# Shaping a minibinder for a NUDIX hydrolase

This site on a NUDIX hydrolase poses a problem of mixed chemistry. Nonpolar side chains and accessible backbone lie among lysines, arginines and glutamates, so a binder has to cover greasy surface while leaving the nearby charges with water or a suitable partner.

Target sequence: MNQSAKRIHRREIFKGKIFTVAEDTIQFPDGKQAKWDVLLHSGATAVVPIDDHGKIILVEQYRCVEDGNILEIPAGKVEKGEEPSTCAVRELEEETGYRAKKLIYICSIYSAVGFSDEVIQIYAALGLEEGMQKLDENEYVTVKKYTIKEIIDMIFSGKIKDSKTIAAIFTVKEMIESGKIKIHTK

Starting binder: SEYNDPKADLYTKAFVGYLKMEIKKYKETGDEKVKKRVDSIYPSLFKLAKENNSQKLYDYLVELRKNQ

Structure prediction before any mutation:
Amino acid sequence: MNQSAKRIHRREIFKGKIFTVAEDTIQFPDGKQAKWDVLLHSGATAVVPIDDHGKIILVEQYRCVEDGNILEIPAGKVEKGEEPSTCAVRELEEETGYRAKKLIYICSIYSAVGFSDEVIQIYAALGLEEGMQKLDENEYVTVKKYTIKEIIDMIFSGKIKDSKTIAAIFTVKEMIESGKIKIHTK
Amino acid sequence: SEYNDPKADLYTKAFVGYLKMEIKKYKETGDEKVKKRVDSIYPSLFKLAKENNSQKLYDYLVELRKNQ
Repeated sequence: MNQSAKRIHRREIFKGKIFTVAEDTIQFPDGKQAKWDVLLHSGATAVVPIDDHGKIILVEQYRCVEDGNILEIPAGKVEKGEEPSTCAVRELEEETGYRAKKLIYICSIYSAVGFSDEVIQIYAALGLEEGMQKLDENEYVTVKKYTIKEIIDMIFSGKIKDSKTIAAIFTVKEMIESGKIKIHTK
Repeated sequence: SEYNDPKADLYTKAFVGYLKMEIKKYKETGDEKVKKRVDSIYPSLFKLAKENNSQKLYDYLVELRKNQ
């Protein structure tokens, strides 16, 4: 694709623990410029854990933007020097206590491309087995298991609004139906 | 050192990466919960090496544990 504009300068406004706020100066072909606010992130990984019966493991946890508990696929930030696939294995165990035997890349999404550079890389994890859950001191996570149909019903009713979860569930559904992901017996 | 087996699947490479990150985390923090996790990962990876008939993974794990 051809570039219709380009960033010519970036000024950091605030550097926090979770993200950085920056101001980008954008130059357009007509010579005009704009200043846009962006959120800079280190990147994230999410994982769809699929059991041998085709059910999906979700986590339920409090999210302040909802001021309530939501259901979502396990996810976390990529640590310094960590590959996204390593992050997927780590976050799966930390949040759910599961380990997998197989990992499959399924898709990547921008979480909010209009103002954030966060890309979430998403994997499916198969052949689940018990590991060691490690939650942070102020982290309260409940592990839940649902069929894909149950999750889709919750998406259509508005119970599930988390973007990475919605994108991942429909991608996994398509990959299972097309044979790109093979589930053992029911 | 790096685990370099071009025939290793994505999960094996990711899981080895996870072990290495946890080893580094323990060395930096001394967190005994991290040490417990490291100790629990080794049997799982050795089992994976046996299941995959991977002498390369086995030898790598032996050397990695020896150098901790």

Every structure and binding outcome here comes from a model, and none has been measured. All swaps are made in the 68-residue binder, and any residue numbered above 68 belongs to the target.

At the start, the binder's first helix lies against a target helix (Ser85 to Glu94) and the strand that follows (Arg99 to Leu103). Its second helix reaches Glu93, Arg99 and the loop around Met132. The starting design is the first running best.

## Round 1

Phenylalanine 15 goes to asparagine and arginine 37 to valine. Phe15 only grazes Val89 and Arg99, while Arg37 forms a salt bridge with Glu93, hydrogen-bonds to the Met132 backbone and rests against Lys134.

The variant comes out far behind in the prediction, and the model cannot place it reliably. Valine can make neither of the arginine's polar bonds, which is a plausible cause, although the asparagine may share the blame.

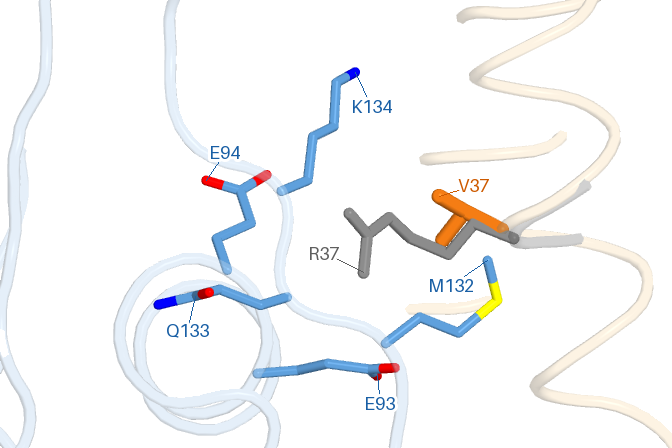
Arginine 37 to valine, overlaid on the earlier pose near Glu93, Met132 and Lys134, with the old side chain gray, the new one orange and target residues blue. Throughout, dashed lines are the polar contacts of just the one model drawn; the text follows the consensus of the predictions, so the two can differ.

## Round 2

The swaps are alanine 14 to glycine and lysine 33 to glutamate. Ala14 sits against Ser85 and hydrogen-bonds through its backbone to Thr86. Lys33 has no lasting target contact.

This design is predicted to bind better and becomes the running best. Gly14 keeps the backbone bond but leaves Ser85, and Glu33 stays clear of the target. Elsewhere, Lys47 gains a salt bridge with Glu129, Tyr18 loses its hydrogen bond to Glu93, and Lys25 nears the like-charged Lys134. Removing a methyl group may let the helix settle differently, but neither swap can be credited alone.

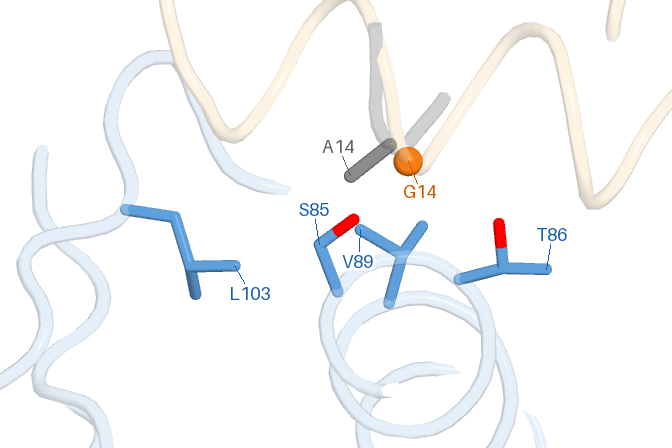
Alanine 14 to glycine, beside the target's Ser85, Thr86 and Val89.

## Round 3

Alanine 8, a loop residue with no steady hold on the target, changes to serine.

By the model, the variant is far less likely to bind, and no trustworthy pose emerges. The contacts do not explain so large an effect, and the swap is dropped.

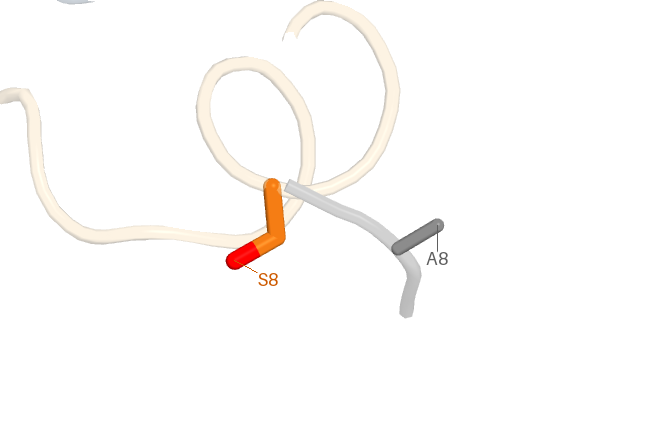
Alanine 8 to serine, overlaid on the earlier pose, with no target residue close enough to draw.

## Round 4

Serine 44, which hydrogen-bonds to Arg99 from the second helix, becomes threonine.

Predicted binding is worse, so serine stays. Thr44 keeps the bond and adds packing against Arg99. Its branched side chain may suit the helix less well, and an extra contact is evidently no guarantee of improvement.

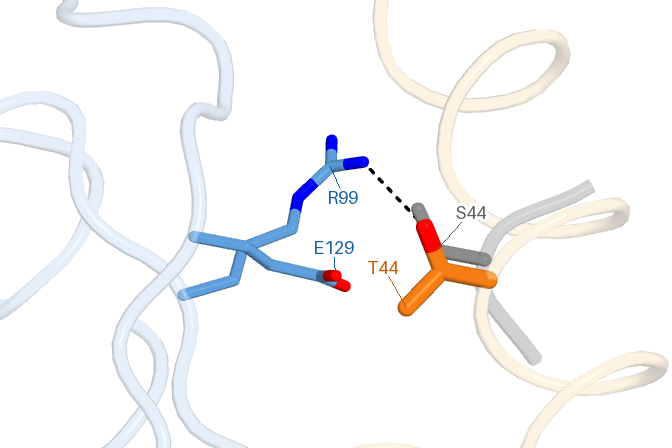
Serine 44 to threonine, with the target's Arg99 and Glu129.

## Round 5

Leucine 10 changes to tyrosine and tyrosine 11 to leucine. Leu10 nestles against Ser85, Leu103 and Tyr123. Tyr11 spans Val89 and the strand from Ala100 to Leu103, hydrogen-bonding to the Ala100 backbone.

The pair falls far behind the running best in the prediction. Tyr10 adds a contact with Tyr105, but Leu11 gives up Val89, Lys102 and the backbone bond. Tyr18 regains its bond to Glu93, while the bridge from Lys47 to Glu129 disappears. The shorter reach at position 11 is a likely cost, though the larger residue at 10 could also hurt.

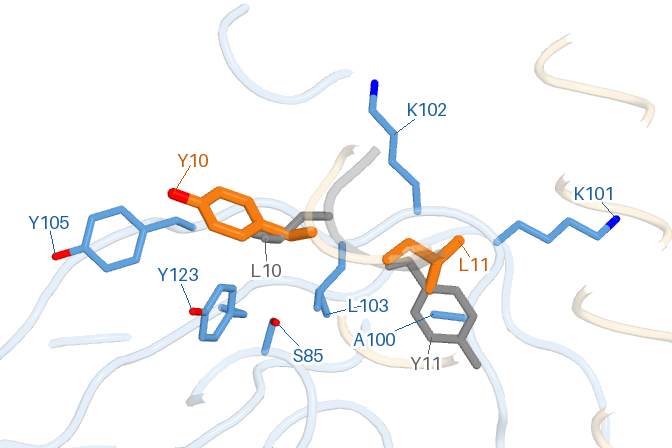
Leucine 10 to tyrosine and tyrosine 11 to leucine, against Ser85, Ala100 to Leu103, Tyr105 and Tyr123.

## Round 6

This round takes phenylalanine 15 to leucine and valine 38 to isoleucine. In the running best, Phe15 leans on Val89 and Arg99, and Val38 makes no regular target contact.

The result comes out ahead in the prediction, and both swaps carry forward. Leu15 touches only Val89, and Tyr11 now reaches Arg99. Tyr18 moves off Val89 and hydrogen-bonds to Glu94. The smaller leucine may make room for Tyr11, while Ile38, still away from the target, could help the binder's own packing.

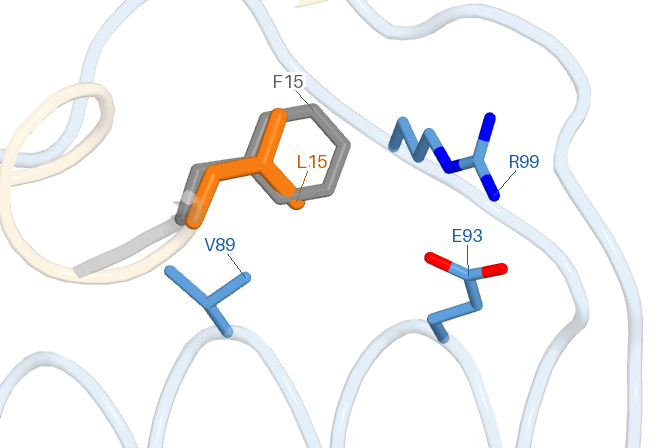
Phenylalanine 15 to leucine, near the target's Val89, Glu93 and Arg99.

## Round 7

Serine 54 becomes asparagine in a loop, and asparagine 67 becomes lysine in the third helix. Neither original residue engages the target.

The prediction is essentially level, and the running best stands. Tyr18 picks up packing against Glu94, but both new residues remain off the interface, which probably explains the indifference.

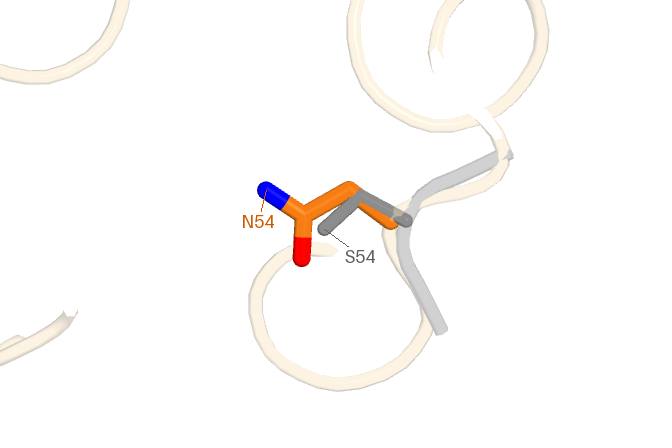
Serine 54 to asparagine, with no target residue within drawing range.

## Round 8

Tyrosine 11 goes to lysine and methionine 21 to tyrosine. Tyr11 covers Val89 and Arg99 through Leu103 and bonds to the Ala100 backbone, while Met21 lies on Glu82.

The model rates binding as far less likely and finds no dependable pose. Lysine would remove the ring and bring positive charge toward Arg99, Lys101 and Lys102. That seems unfavorable, though Tyr21 may contribute too.

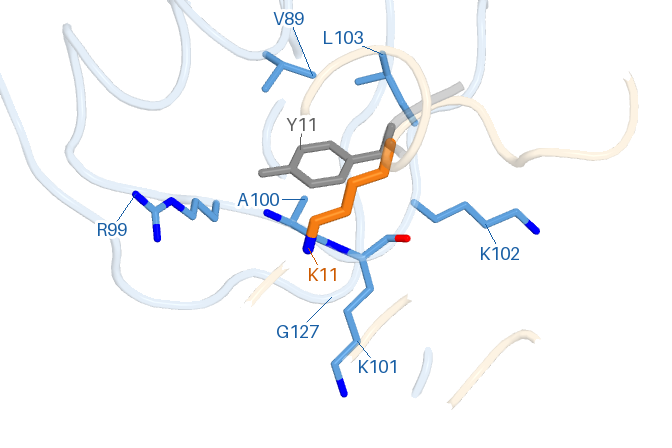
Tyrosine 11 to lysine, overlaid on the earlier pose beside Val89 and Arg99 to Leu103.

## Round 9

Here the swaps are tyrosine 11 to tryptophan and leucine 15 to isoleucine. Both old residues touch Val89, and Tyr11 also has its strand contacts and backbone bond.

The variant is predicted to bind far worse. Trp11 retains all of those contacts and adds Leu92, and Ile15 still meets Val89, but Tyr18 loses its bond to Glu94. The larger ring or the branched isoleucine may shift the helix, though the contacts say little about the size of the drop.

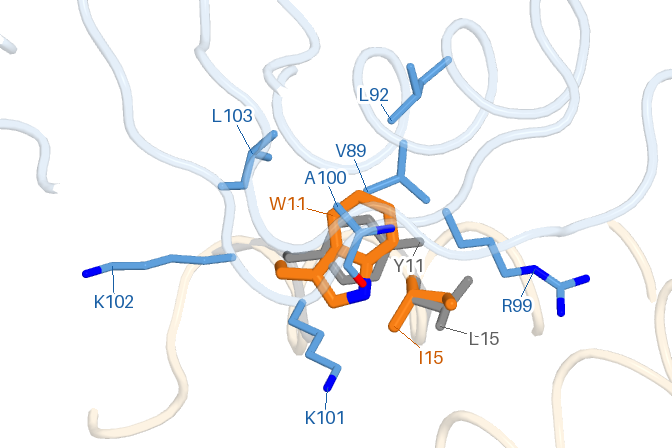
Tyrosine 11 to tryptophan and leucine 15 to isoleucine, with Val89, Leu92 and Arg99 to Leu103.

## Round 10

Leucine 10 changes to tyrosine and lysine 36 to tryptophan. Leu10 rests on Leu103 and Tyr123, and Lys36 just brushes Met132.

In the prediction this design trails by a wide margin, without a reliable placement. Either ring could crowd the interface. Tyr10 also appears in round 5, so it is suspect, but it has a companion swap both times.

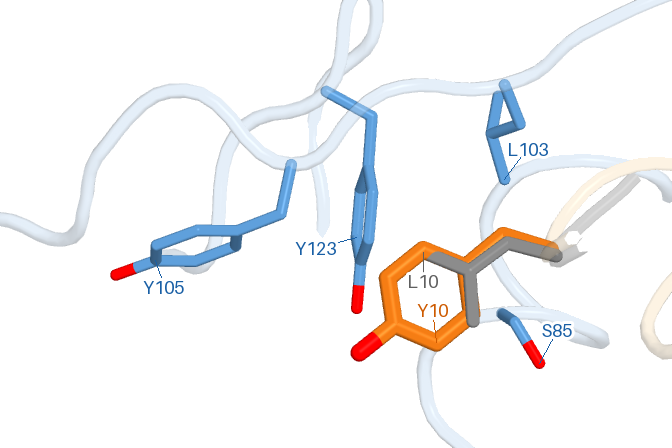
Leucine 10 to tyrosine, overlaid on the earlier pose near Ser85, Leu103, Tyr105 and Tyr123.

## Round 11

The only swap is tyrosine 11 to phenylalanine, which removes the hydroxyl from the residue that lies along the target strand and bonds to Ala100.

Binding is predicted to be far worse. Phe11 keeps most of the packing but loses Arg99 and the backbone hydrogen bond. This isolates the hydroxyl, which probably anchors the ring by satisfying a backbone group that would otherwise be covered without a partner. Since the tryptophan variant keeps a bond there and still fares poorly, shape may matter as well.

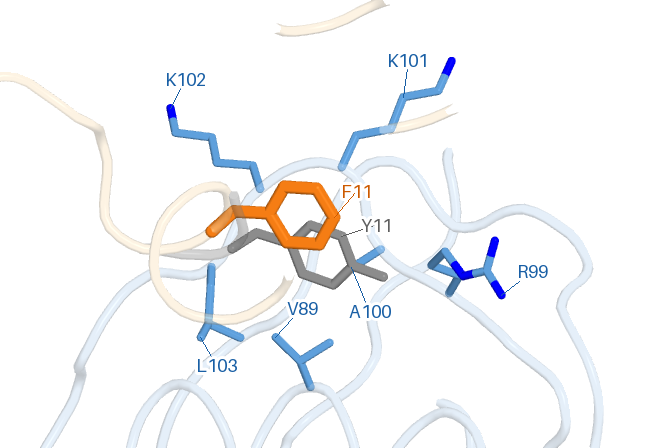
Tyrosine 11 to phenylalanine, against the target's Val89 and Arg99 to Leu103.

## Round 12

Tyrosine 11 becomes glutamate and methionine 21 becomes histidine. The old residues contact Val89 and the strand, and Glu82, respectively.

The variant is much less likely to bind, by the model, which settles on no convincing pose. Despite the basic residues nearby, a carboxylate is probably a poor substitute for a ring lying on Val89 and Leu103. The effect of His21 cannot be separated out.

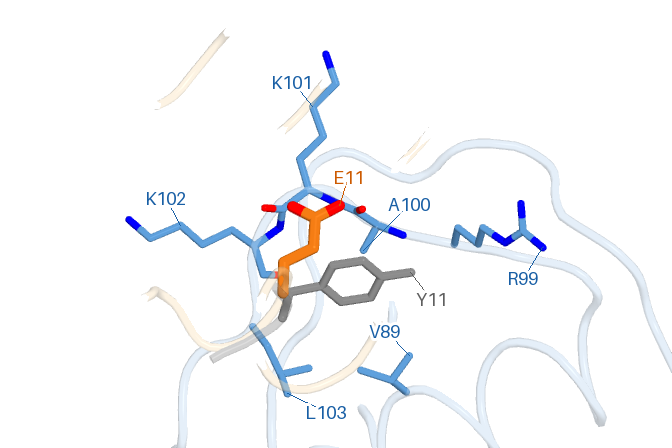
Tyrosine 11 to glutamate, overlaid on the earlier pose beside Val89 and Arg99 to Leu103.

## Round 13

Alanine 8 goes to serine again, this time in a binder carrying Leu15 and Ile38. Ala8 still has no persistent target contact.

Now the swap comes out ahead in the prediction and joins the running best. Ser8 does not engage the target either, so contacts offer no explanation. Set beside round 3, the result suggests that a swap's predicted effect can depend on the rest of the sequence.

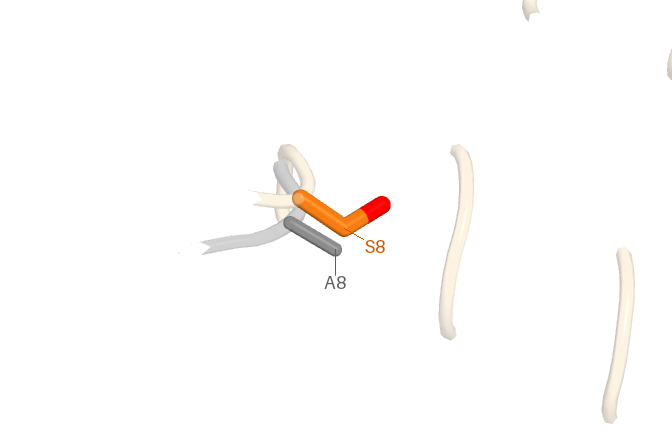
Alanine 8 to serine, with no target residue near enough to appear.

## Round 14

The swaps are serine 44 to aspartate and lysine 50 to glutamate. Ser44 hydrogen-bonds to Arg99, and Lys50 is off the interface.

The prediction puts this pair far behind. Asp44 forms a salt bridge with Arg99 but also sits close to the negative Glu129, and Glu50 finds no partner. Gly14 regains a backbone bond to Thr86, while Asp9 loses Lys102 and Leu103, and Tyr11 loses Arg99. Repulsion may outweigh the new bridge, and together with round 4 this suggests that position 44 prefers a small, neutral residue.

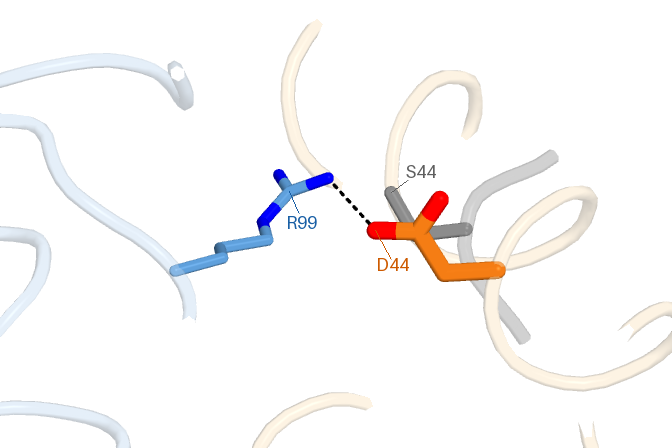
Serine 44 to aspartate, next to the target's Arg99.

## Round 15

Leucine 10 and glutamate 51 each change to glutamine. Leu10 contacts Ser85, Leu103 and Tyr123, and Glu51 forms a salt bridge with Lys101.

This variant is predicted to bind worse and is set aside. Gln10 holds only Leu103, and Gln51 lets go of the target. Either the thinner nonpolar packing or the missing charge pair could account for the decline.

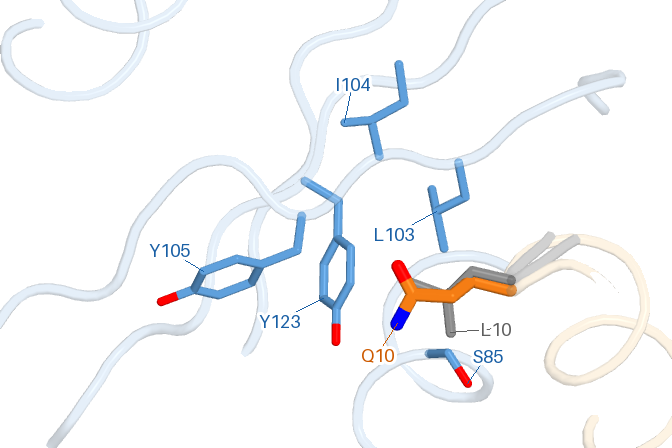
Leucine 10 to glutamine, near the target's Ser85, Leu103 and Tyr123.

## Round 16

Glycine 17 goes to aspartate and isoleucine 41 to alanine. Gly17 lightly touches Thr86, and Ile41 skims Arg99.

The design lands far behind in the prediction, with its pose unresolved. Aspartate may lack room against the target helix, or the shorter alanine may loosen the binder's own packing.

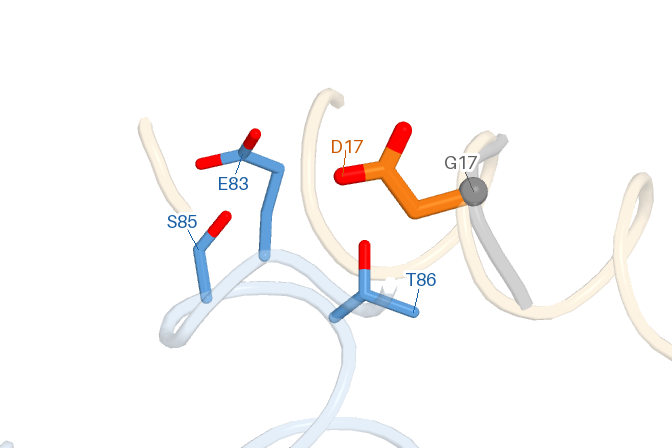
Glycine 17 to aspartate, overlaid on the earlier pose near Glu83, Ser85 and Thr86.

## The resulting design

The overall best is the round 13 design, which carries Ser8, Gly14, Leu15, Glu33 and Ile38. It is predicted to bind far better than the start, and the model is confident in its interface.

Final binder: SEYNDPKSDLYTKGLVGYLKMEIKKYKETGDEEVKKRIDSIYPSLFKLAKENNSQKLYDYLVELRKNQ

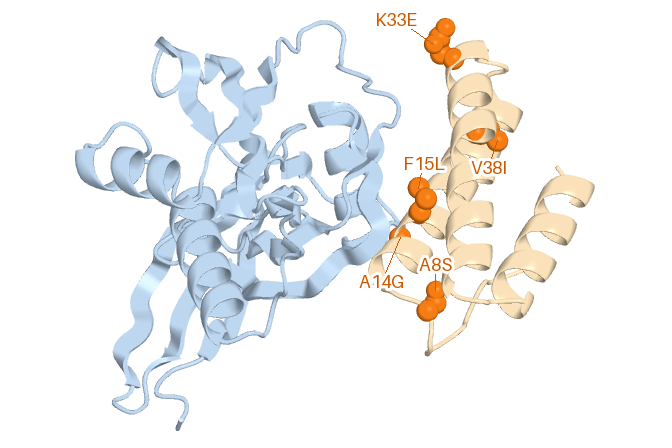
The whole final complex, with the target pale blue, the binder pale orange and side chains that differ from the start as orange spheres.

## What this target wants

Above all, the predictions favor tyrosine at binder position 11, with its ring over Val89 and the strand and its hydroxyl bonded to the Ala100 backbone. Around it they favor leucine at 10 against Leu103 and Tyr123, leucine at 15 against Val89, and glycine at 14 and 17, although these positions are only tested in paired swaps.

Polar contacts complete the modelled interface. Asp9 bonds to the Leu103 backbone, Tyr18 to Glu94, and Ser40 and Ser44 to Arg99, while Arg37, Lys47 and Glu51 pair with Glu93, Glu129 and Lys101, respectively.

The predictions argue against replacing Tyr11, even with another aromatic, and against threonine at 44. With less certainty, they discourage a bulky or polar residue at 10, aspartate at 17 or 44, and removing the charges at 37 and 51.